The target was the ribosomal processing cysteine protease Prp from Bacillaceae.

Target sequence: MITAKILSADQRILGFEISGHAESGPYGHDLVCAAVSAVSFGAANALMEVAGCEPEIVQGGEGGYLKVILTGKDKEEEKALTLLEGLLISLRTIEQDYSQYITIIN

Starting binder, a nanobody (numbered sequentially, not by an antibody scheme): QVQLQESGGGLVQAGGSLRLSCKASGISVSASAVTWYRQAPGKERELVALIMSGGLTRTVDSVKGRFTISRDNVQNTVYLEMNNLKPEDTAVYYCNAFELAYFRGYWGQGTQVTVSS

Structure prediction before any mutation:
């Protein structure tokens, strides 16, 4: 199972932490992991390229792990927040159809 | 079986250059997010540079203009070209390849870079 944790303070998303992997048959494993990778790495890239952020990015572990946290070096705070809210909606969209492979903690 | 093999480290004088290689087997670097990290003695492992599967690259401010990350999809290898090296660049350098299709990362064993003053 993949766990996606949304990191927030005062109702503002500050980042996300995604861990685990979908252990399932070839269909479930490939689809959910690929979707989560696309939206999470896509969001990280958008924070850097669109919002001009320098987020803290941590990758690690033998399993899947990605943490991205805004560090206050953000040129476009409102753009960064919008991109992270878009990520949350994307992850919830995946969870709606694949809840046995991903759970979101917000 | 996935393996990442770093090479190209060593001892170099300040102002010198090195090129690190991260050769992958069992995964494709073109379908991965590949990141170079470094860890100096007594410090946390820190990101240095990354290259996304689509070719987008980023380097941290402390090495910007001195370090360049690149990729050779035919040889399935990612490079870190390090120029104008400083003693503070002394560390073990690790590559991490994150396989996007499976949401899974792999680490190499690391290569030592030592920059003498």

All structures and rankings here came from computation, so they describe predicted binding rather than measured affinity.

## Design 1: T35->Q

The edit T35->Q, in CDR1, left the ranking essentially unchanged. The binder's threonine had hydrogen-bonded to Q59 on a target strand, whereas the longer glutamine packed against it. Binder Y37 lost a hydrogen bond to Q59, but binder F98 gained packing there and the backbone of binder A33 gained a hydrogen bond. These exchanges apparently balanced, and the starting design remained the current lead.

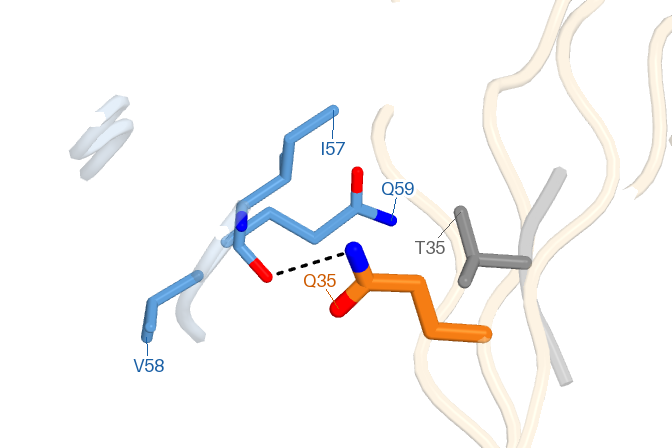
T35->Q beside target I57, V58 and Q59, with the old side chain in gray, the new one in orange and target residues in blue. Throughout, dashed lines are the polar contacts of just the one model drawn; the text goes by what most predictions agree on, which may be fewer bonds.

## Design 2: A101->F/Y102->R

With A101->F/Y102->R in CDR3, the design ranked lower than the current lead. Binder A101 had made a backbone-to-backbone hydrogen bond with target A34, and binder Y102 had rested against target D30. Arginine might have complemented that aspartate, but the variant had no reliable pose in which to check. Crowding by phenylalanine near the backbone bond was one possible cause, although the edits were not separated.

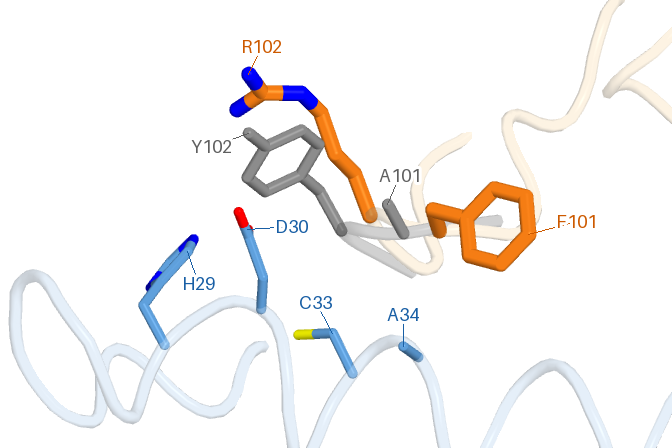
A101->F/Y102->R near target H29, D30, C33 and A34.

## Design 3: Y102->F/F103->L

The CDR3 pair Y102->F/F103->L was far inferior by the score. Binder F103 had nestled among target I18 and S19 on a strand, C33, V36 and S37 on a helix, and G64 in a loop. Leucine kept the hydrophobic character but lacked the broad, flat ring, while the other edit removed only a hydroxyl from the residue beside target D30. Position 103 was thus the likelier cause, though the modelled complex was too uncertain to confirm this.

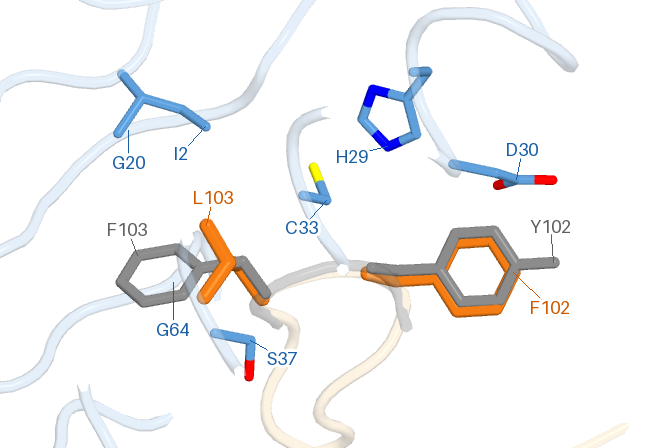
Y102->F/F103->L among target G20, D30, C33, S37 and G64.

## Design 4: F103->T

On its own, F103->T was expected to reduce affinity sharply. The prediction no longer settled on a binding arrangement. Threonine is short, branched and partly polar, and probably could not span the space between target I18 and V36 as the ring had. This single edit showed how heavily the modelled interface depended on binder F103.

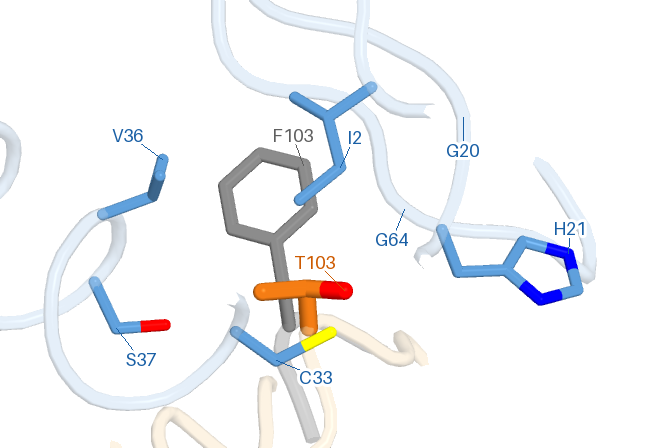
F103->T, laid onto the earlier design's pose, with target G20, C33, V36, S37 and G64.

## Design 5: L56->K/A101->L

The combination L56->K/A101->L ranked lower. In CDR2, binder L56 had lain against the target's helical N45 and E49, where lysine offered a possible charge partner for the glutamate. No dependable pose emerged to support such a pairing. As in design 2, a bulkier residue at binder position 101, next to target A34, accompanied a decline, but again a second edit could have been responsible.

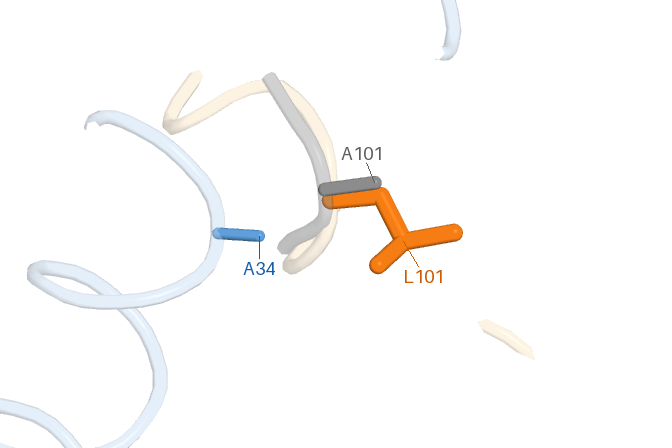
The A101->L edit of this pair, beside target A34.

## Design 6: R104->N

R104->N, in CDR3, made no appreciable difference by the score. The binder's arginine had hydrogen-bonded to H21 in a target loop. Asparagine instead packed against target H21 and G63 and bonded to the backbone of G64, while H21 found a new partner in the backbone of binder Y102. A long, positive side chain therefore seemed dispensable here. The starting design was still the current lead.

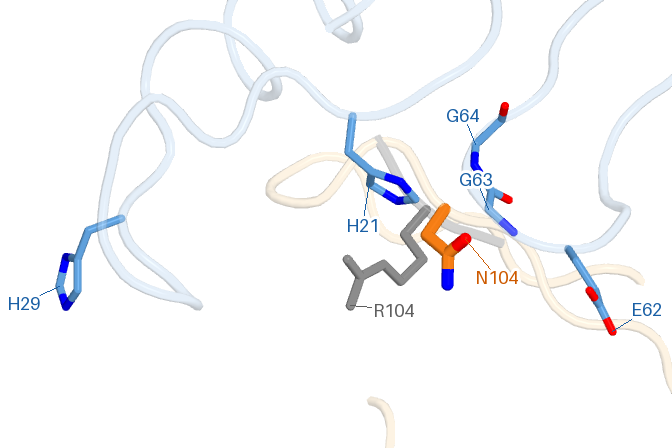
R104->N near target H21, G63 and G64.

## Design 7: R58->H

The CDR2 edit R58->H was expected to enhance affinity. Arginine had packed against M48 on a target helix, and histidine preserved that contact while adding a hydrogen bond to neighboring E49. Binder L56 lost its contact with E49, but binder Y37 gained packing on target Q59, and binder D61 gained packing and a backbone hydrogen bond with target E54. The compact ring plausibly suited a site offering both a nonpolar surface and a hydrogen-bond acceptor. This design became the current lead.

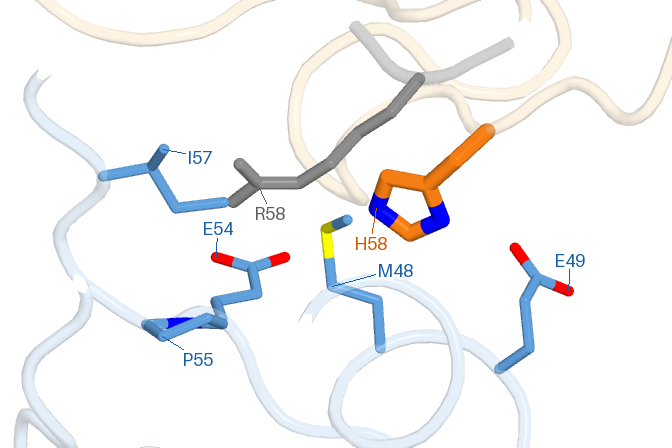
R58->H with target M48, E49, E54 and I57.

## Design 8: H58->K

H58->K, at the same position, ranked far below the current lead. Lysine packed against target M48 and E49 and even formed a salt bridge with E49. Elsewhere, however, binder T35 lost its hydrogen bond to target Q59, binder Y37 its packing on Q59, and binder M52 its contact with target N45. An exposed ion pair often gains little over hydration, and this one apparently did not repay the wider losses. Histidine was retained.

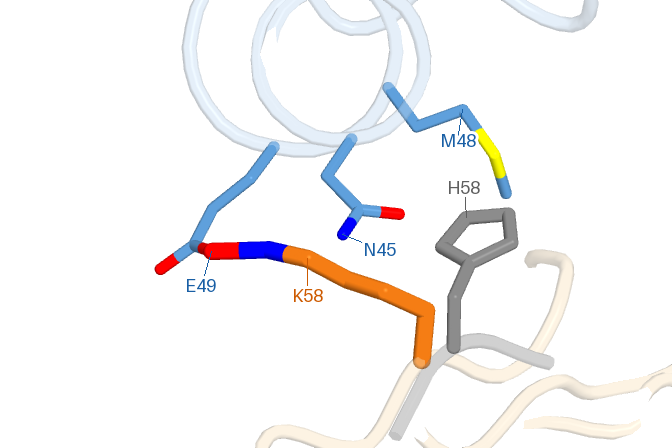
H58->K beside target N45, M48 and E49.

## Design 9: N96->V

N96->V, at the base of CDR3, proved superior by the score. Asparagine had both hydrogen-bonded to and packed against target Q59, and valine kept only the packing. Binder F103 also extended its contacts to target Y65 and L66. With binder T35 already supplying a polar partner for Q59, a small hydrophobic neighbor that is easier to bury may have served better than another amide. V96 joined H58 in the current lead.

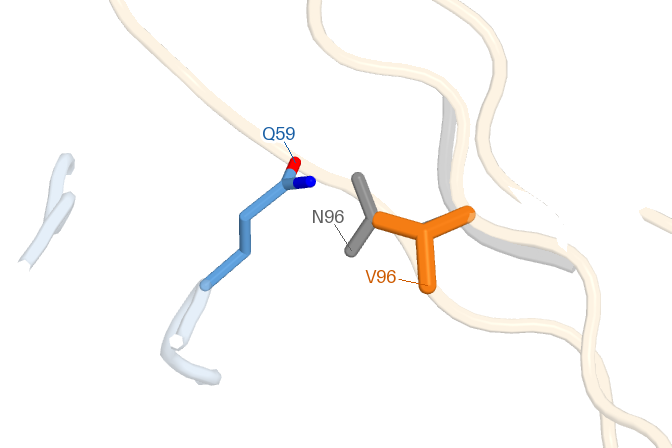
N96->V next to target Q59.

## Design 10: G105->Y

Introducing G105->Y in CDR3 was expected to reduce affinity greatly. The binder's glycine had only grazed G61 and G63 in a target loop, and with tyrosine the binder could not be placed with confidence. Sparse contact evidently did not guarantee spare room. The ring may have crowded the target loop, or CDR3 may have needed a backbone conformation that glycine adopts more easily.

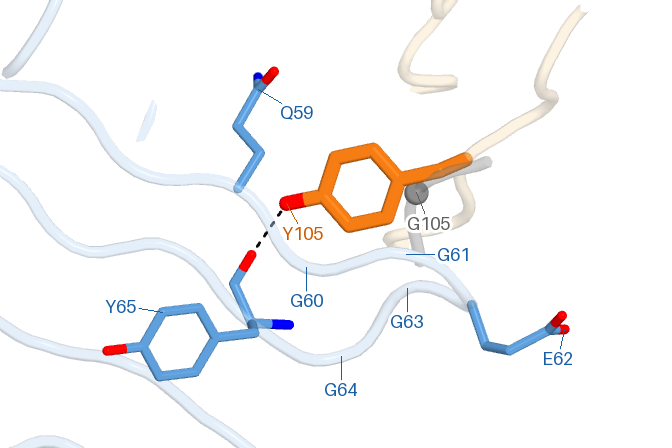
G105->Y alongside the target segment from Q59 to Y65.

## Design 11: F103->T

Applied to the lead carrying H58 and V96, F103->T again ranked far lower. The binder's phenylalanine had by then reached target I18, C33, V36, S37, G64, Y65 and L66, and its replacement once more left the pose unresolved. The gains made elsewhere did not compensate for losing this apparent anchor.

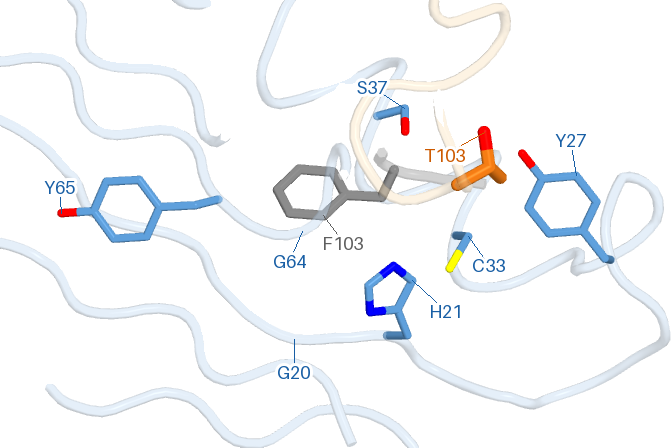
F103->T near target G20, C33, S37, G64 and Y65.

## Design 12: M52->V/E99->Q

The design with M52->V in CDR2 and E99->Q in CDR3 was markedly inferior by the score. Binder M52 had covered target F41 and N45, whereas the shorter valine only brushed N45, and binder L56 lost its packing on N45 too. Binder position 99 was peripheral, with faint contact to target Y27 and S37 before and to S37 alone afterward. Lost coverage of the helix was the more visible explanation, though removal of the charge could also have mattered.

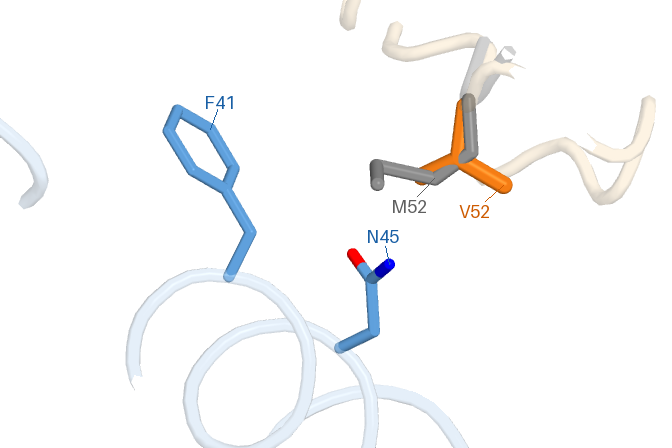
The M52->V edit of this pair, facing target F41 and N45.

## Design 13: F103->S

For F103->S, a large reduction in affinity was expected. As with threonine, no trustworthy complex was obtained. Serine's small, polar side chain presumably left vacant the space that the binder's ring had filled against target I18, V36 and L66.

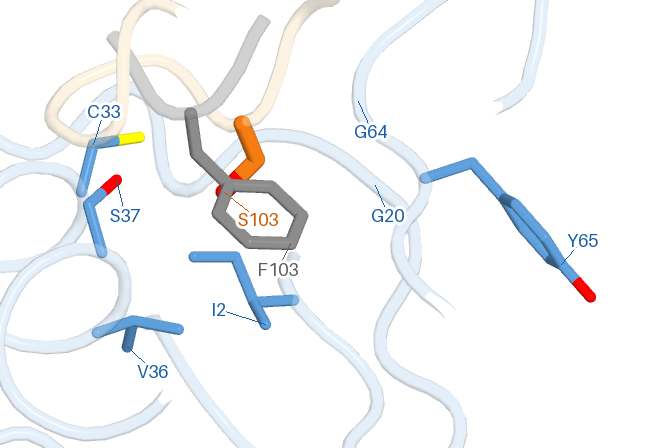
F103->S, laid onto the earlier design's pose, with target C33, V36, S37, G64 and Y65.

## Design 14: Y102->A

The CDR3 edit Y102->A ranked higher than the current lead. In that lead, the tyrosine had packed against target loop residues Y27 and G28 and hydrogen-bonded to the G28 backbone. Alanine made only glancing contact with target H21 and C33, while binder F103 gained target S19 and lost Y65. The contacts alone did not explain the improvement, although removing a bulky neighbor may have let F103 settle more comfortably. A102 was carried forward.

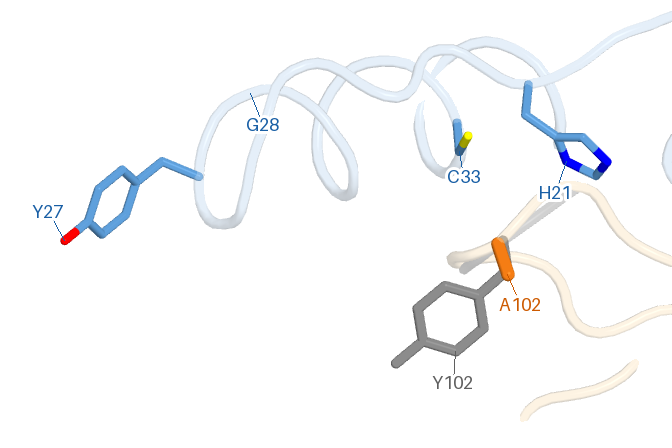
Y102->A among target H21, Y27, G28 and C33.

## Design 15: T35->V/R104->S

Together, T35->V/R104->S were far inferior by the score. Binder T35 had hydrogen-bonded to target Q59, binder R104 had lain against target H21 and G63, and the variant yielded no credible pose. Valine resembles threonine in shape but cannot make its side-chain hydrogen bond. Since polar glutamine had been tolerated at 35, and asparagine at 104, a wholly nonpolar residue at 35 was a plausible but unproven cause.

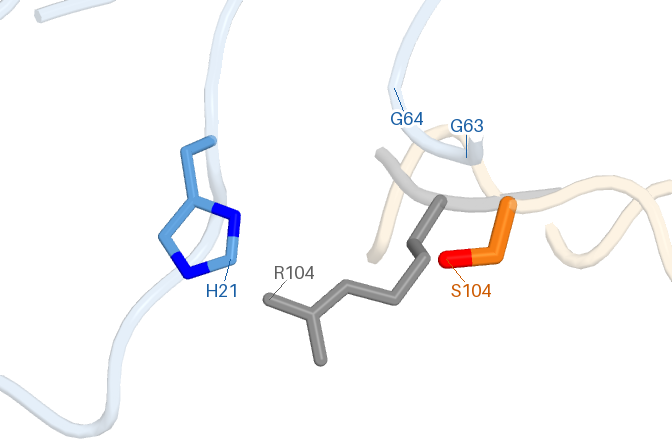
The R104->S edit of this pair, near target H21, G63 and G64.

## Design 16: V96->F/A102->G

V96->F/A102->G, both in CDR3, ranked much lower. Phenylalanine kept valine's contact with target Q59 and added G60, but binder Y37 and W107 lost hydrogen bonds to the backbones of target I57 and G60, respectively. Relief of a like-charge approach between binder E44 and target E56 did not rescue the design. Glycine, like alanine, hardly engaged the target. The larger ring may have displaced the framework, or glycine may have loosened CDR3.

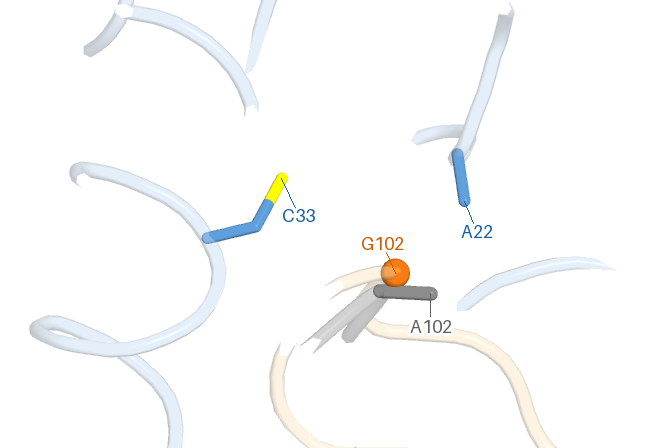
The A102->G edit of this pair, beside target A22 and C33.

## Design 17: R104->S/Y106->F

The CDR3 pair R104->S/Y106->F was expected to enhance affinity. Serine traded arginine's packing on target H21 and G63 for light contact with H21, Y27 and G64. Binder position 106 stayed marginal, skimming target Y27 instead of E62. Binder F103 lost its packing on target S19, and binder W107 its packing on target G60, so the contacts offered no clear reason for the gain.

Both edits entered the current lead, with neither individually credited. Serine's acceptability here also strengthened the suspicion against T35->V in design 15.

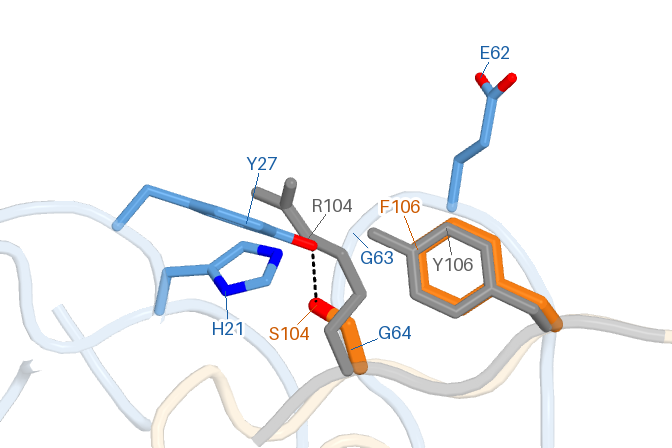
R104->S/Y106->F with target H21, Y27, E62, G63 and G64.

## Design 18: L50->A

L50->A, in CDR2, fell far below the current lead in rank. Leucine had packed against target F41, whereas alanine made no persistent contact with the target. New contacts from binder E99 to target Y27 (a hydrogen bond) and from binder F103 to target S19 did not make up the difference. Leucine was probably needed to complete the hydrophobic cover over the F41 ring.

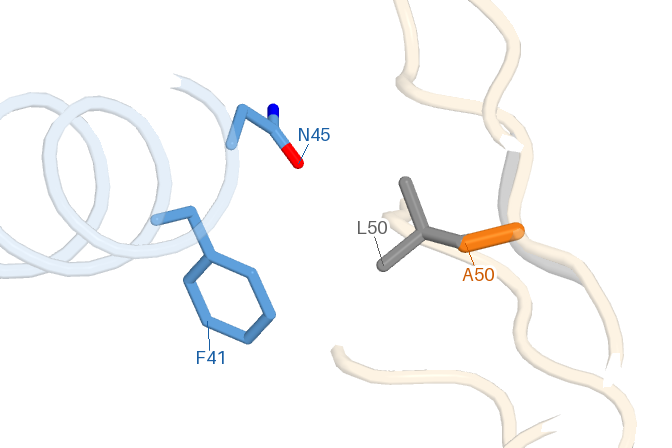
L50->A opposite target F41 and N45.

## Design 19: F103->G

F103->G was expected to reduce affinity severely. It removed the entire side chain that had fitted against target I18, C33, V36, S37 and G64, and the binder's position became indeterminate. Glycine may also have loosened CDR3, but the similar results with serine and threonine pointed to lost packing as the common cause.

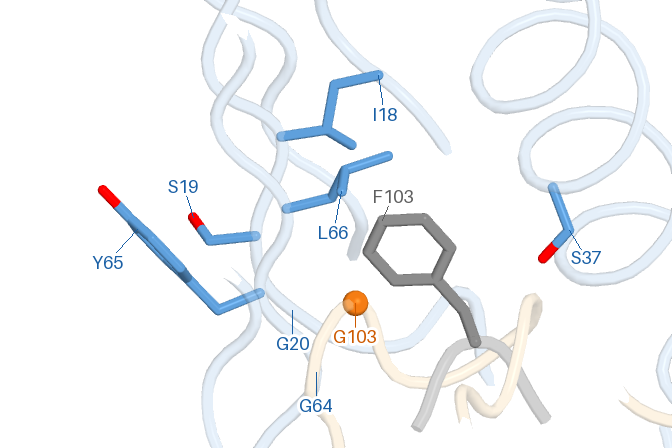
F103->G, laid onto the earlier design's pose, with target I18, S19, S37, G64 and L66.

## The resulting binder

Design 17 was the best overall, carrying R58->H/N96->V/Y102->A/R104->S/Y106->F. It ranked far above the starting design, and its interface was predicted with confidence.

Its sequence: QVQLQESGGGLVQAGGSLRLSCKASGISVSASAVTWYRQAPGKERELVALIMSGGLTHTVDSVKGRFTISRDNVQNTVYLEMNNLKPEDTAVYYCVAFELAAFSGFWGQGTQVTVSS

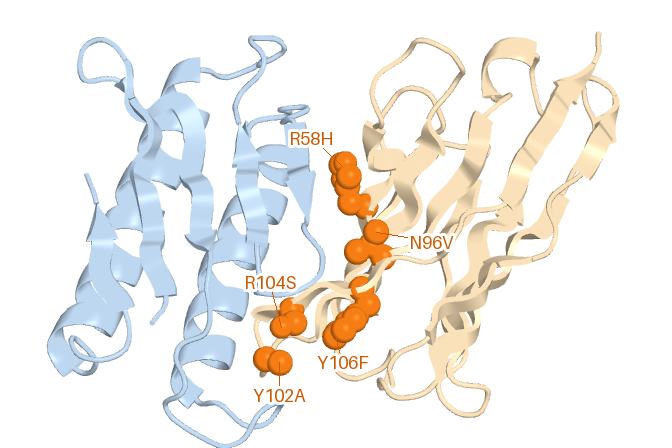
The final complex, with the target in pale blue, the binder in pale orange and side chains that differ from the start as orange spheres.

## What the predictions favored

Above all, the predictions favored a large hydrophobic ring at binder position 103, seated against target I18, C33, V36, S37 and G64. Every smaller replacement ranked far lower, and other aromatics were not tested. A second hydrophobic cluster, binder A33, L50, M52, F98 and L100, surrounded target F41. Shortening L50 was costly, as was the pair of edits that shortened M52.

Along the target strand bearing I57 and Q59, the preferred arrangement combined hydrogen bonds from binder T35, Y37 and W107 with packing from L47 and a compact, nonpolar V96. At target M48 and E49, histidine at binder position 58 outranked both arginine and lysine.

Around F103, the best binder had small side chains at 101, 102, 104 and 105. Its L100, A101 and A102 used their backbones to hydrogen-bond to target S37, D30 and H21, respectively.

The predictions argued against shrinking the hydrophobic anchors, placing bulk at binder position 105, or accepting a salt bridge at the expense of surrounding contacts. More tentatively, because the evidence came from paired edits, they disfavored large residues at binder positions 96 and 101 and a nonpolar residue at 35.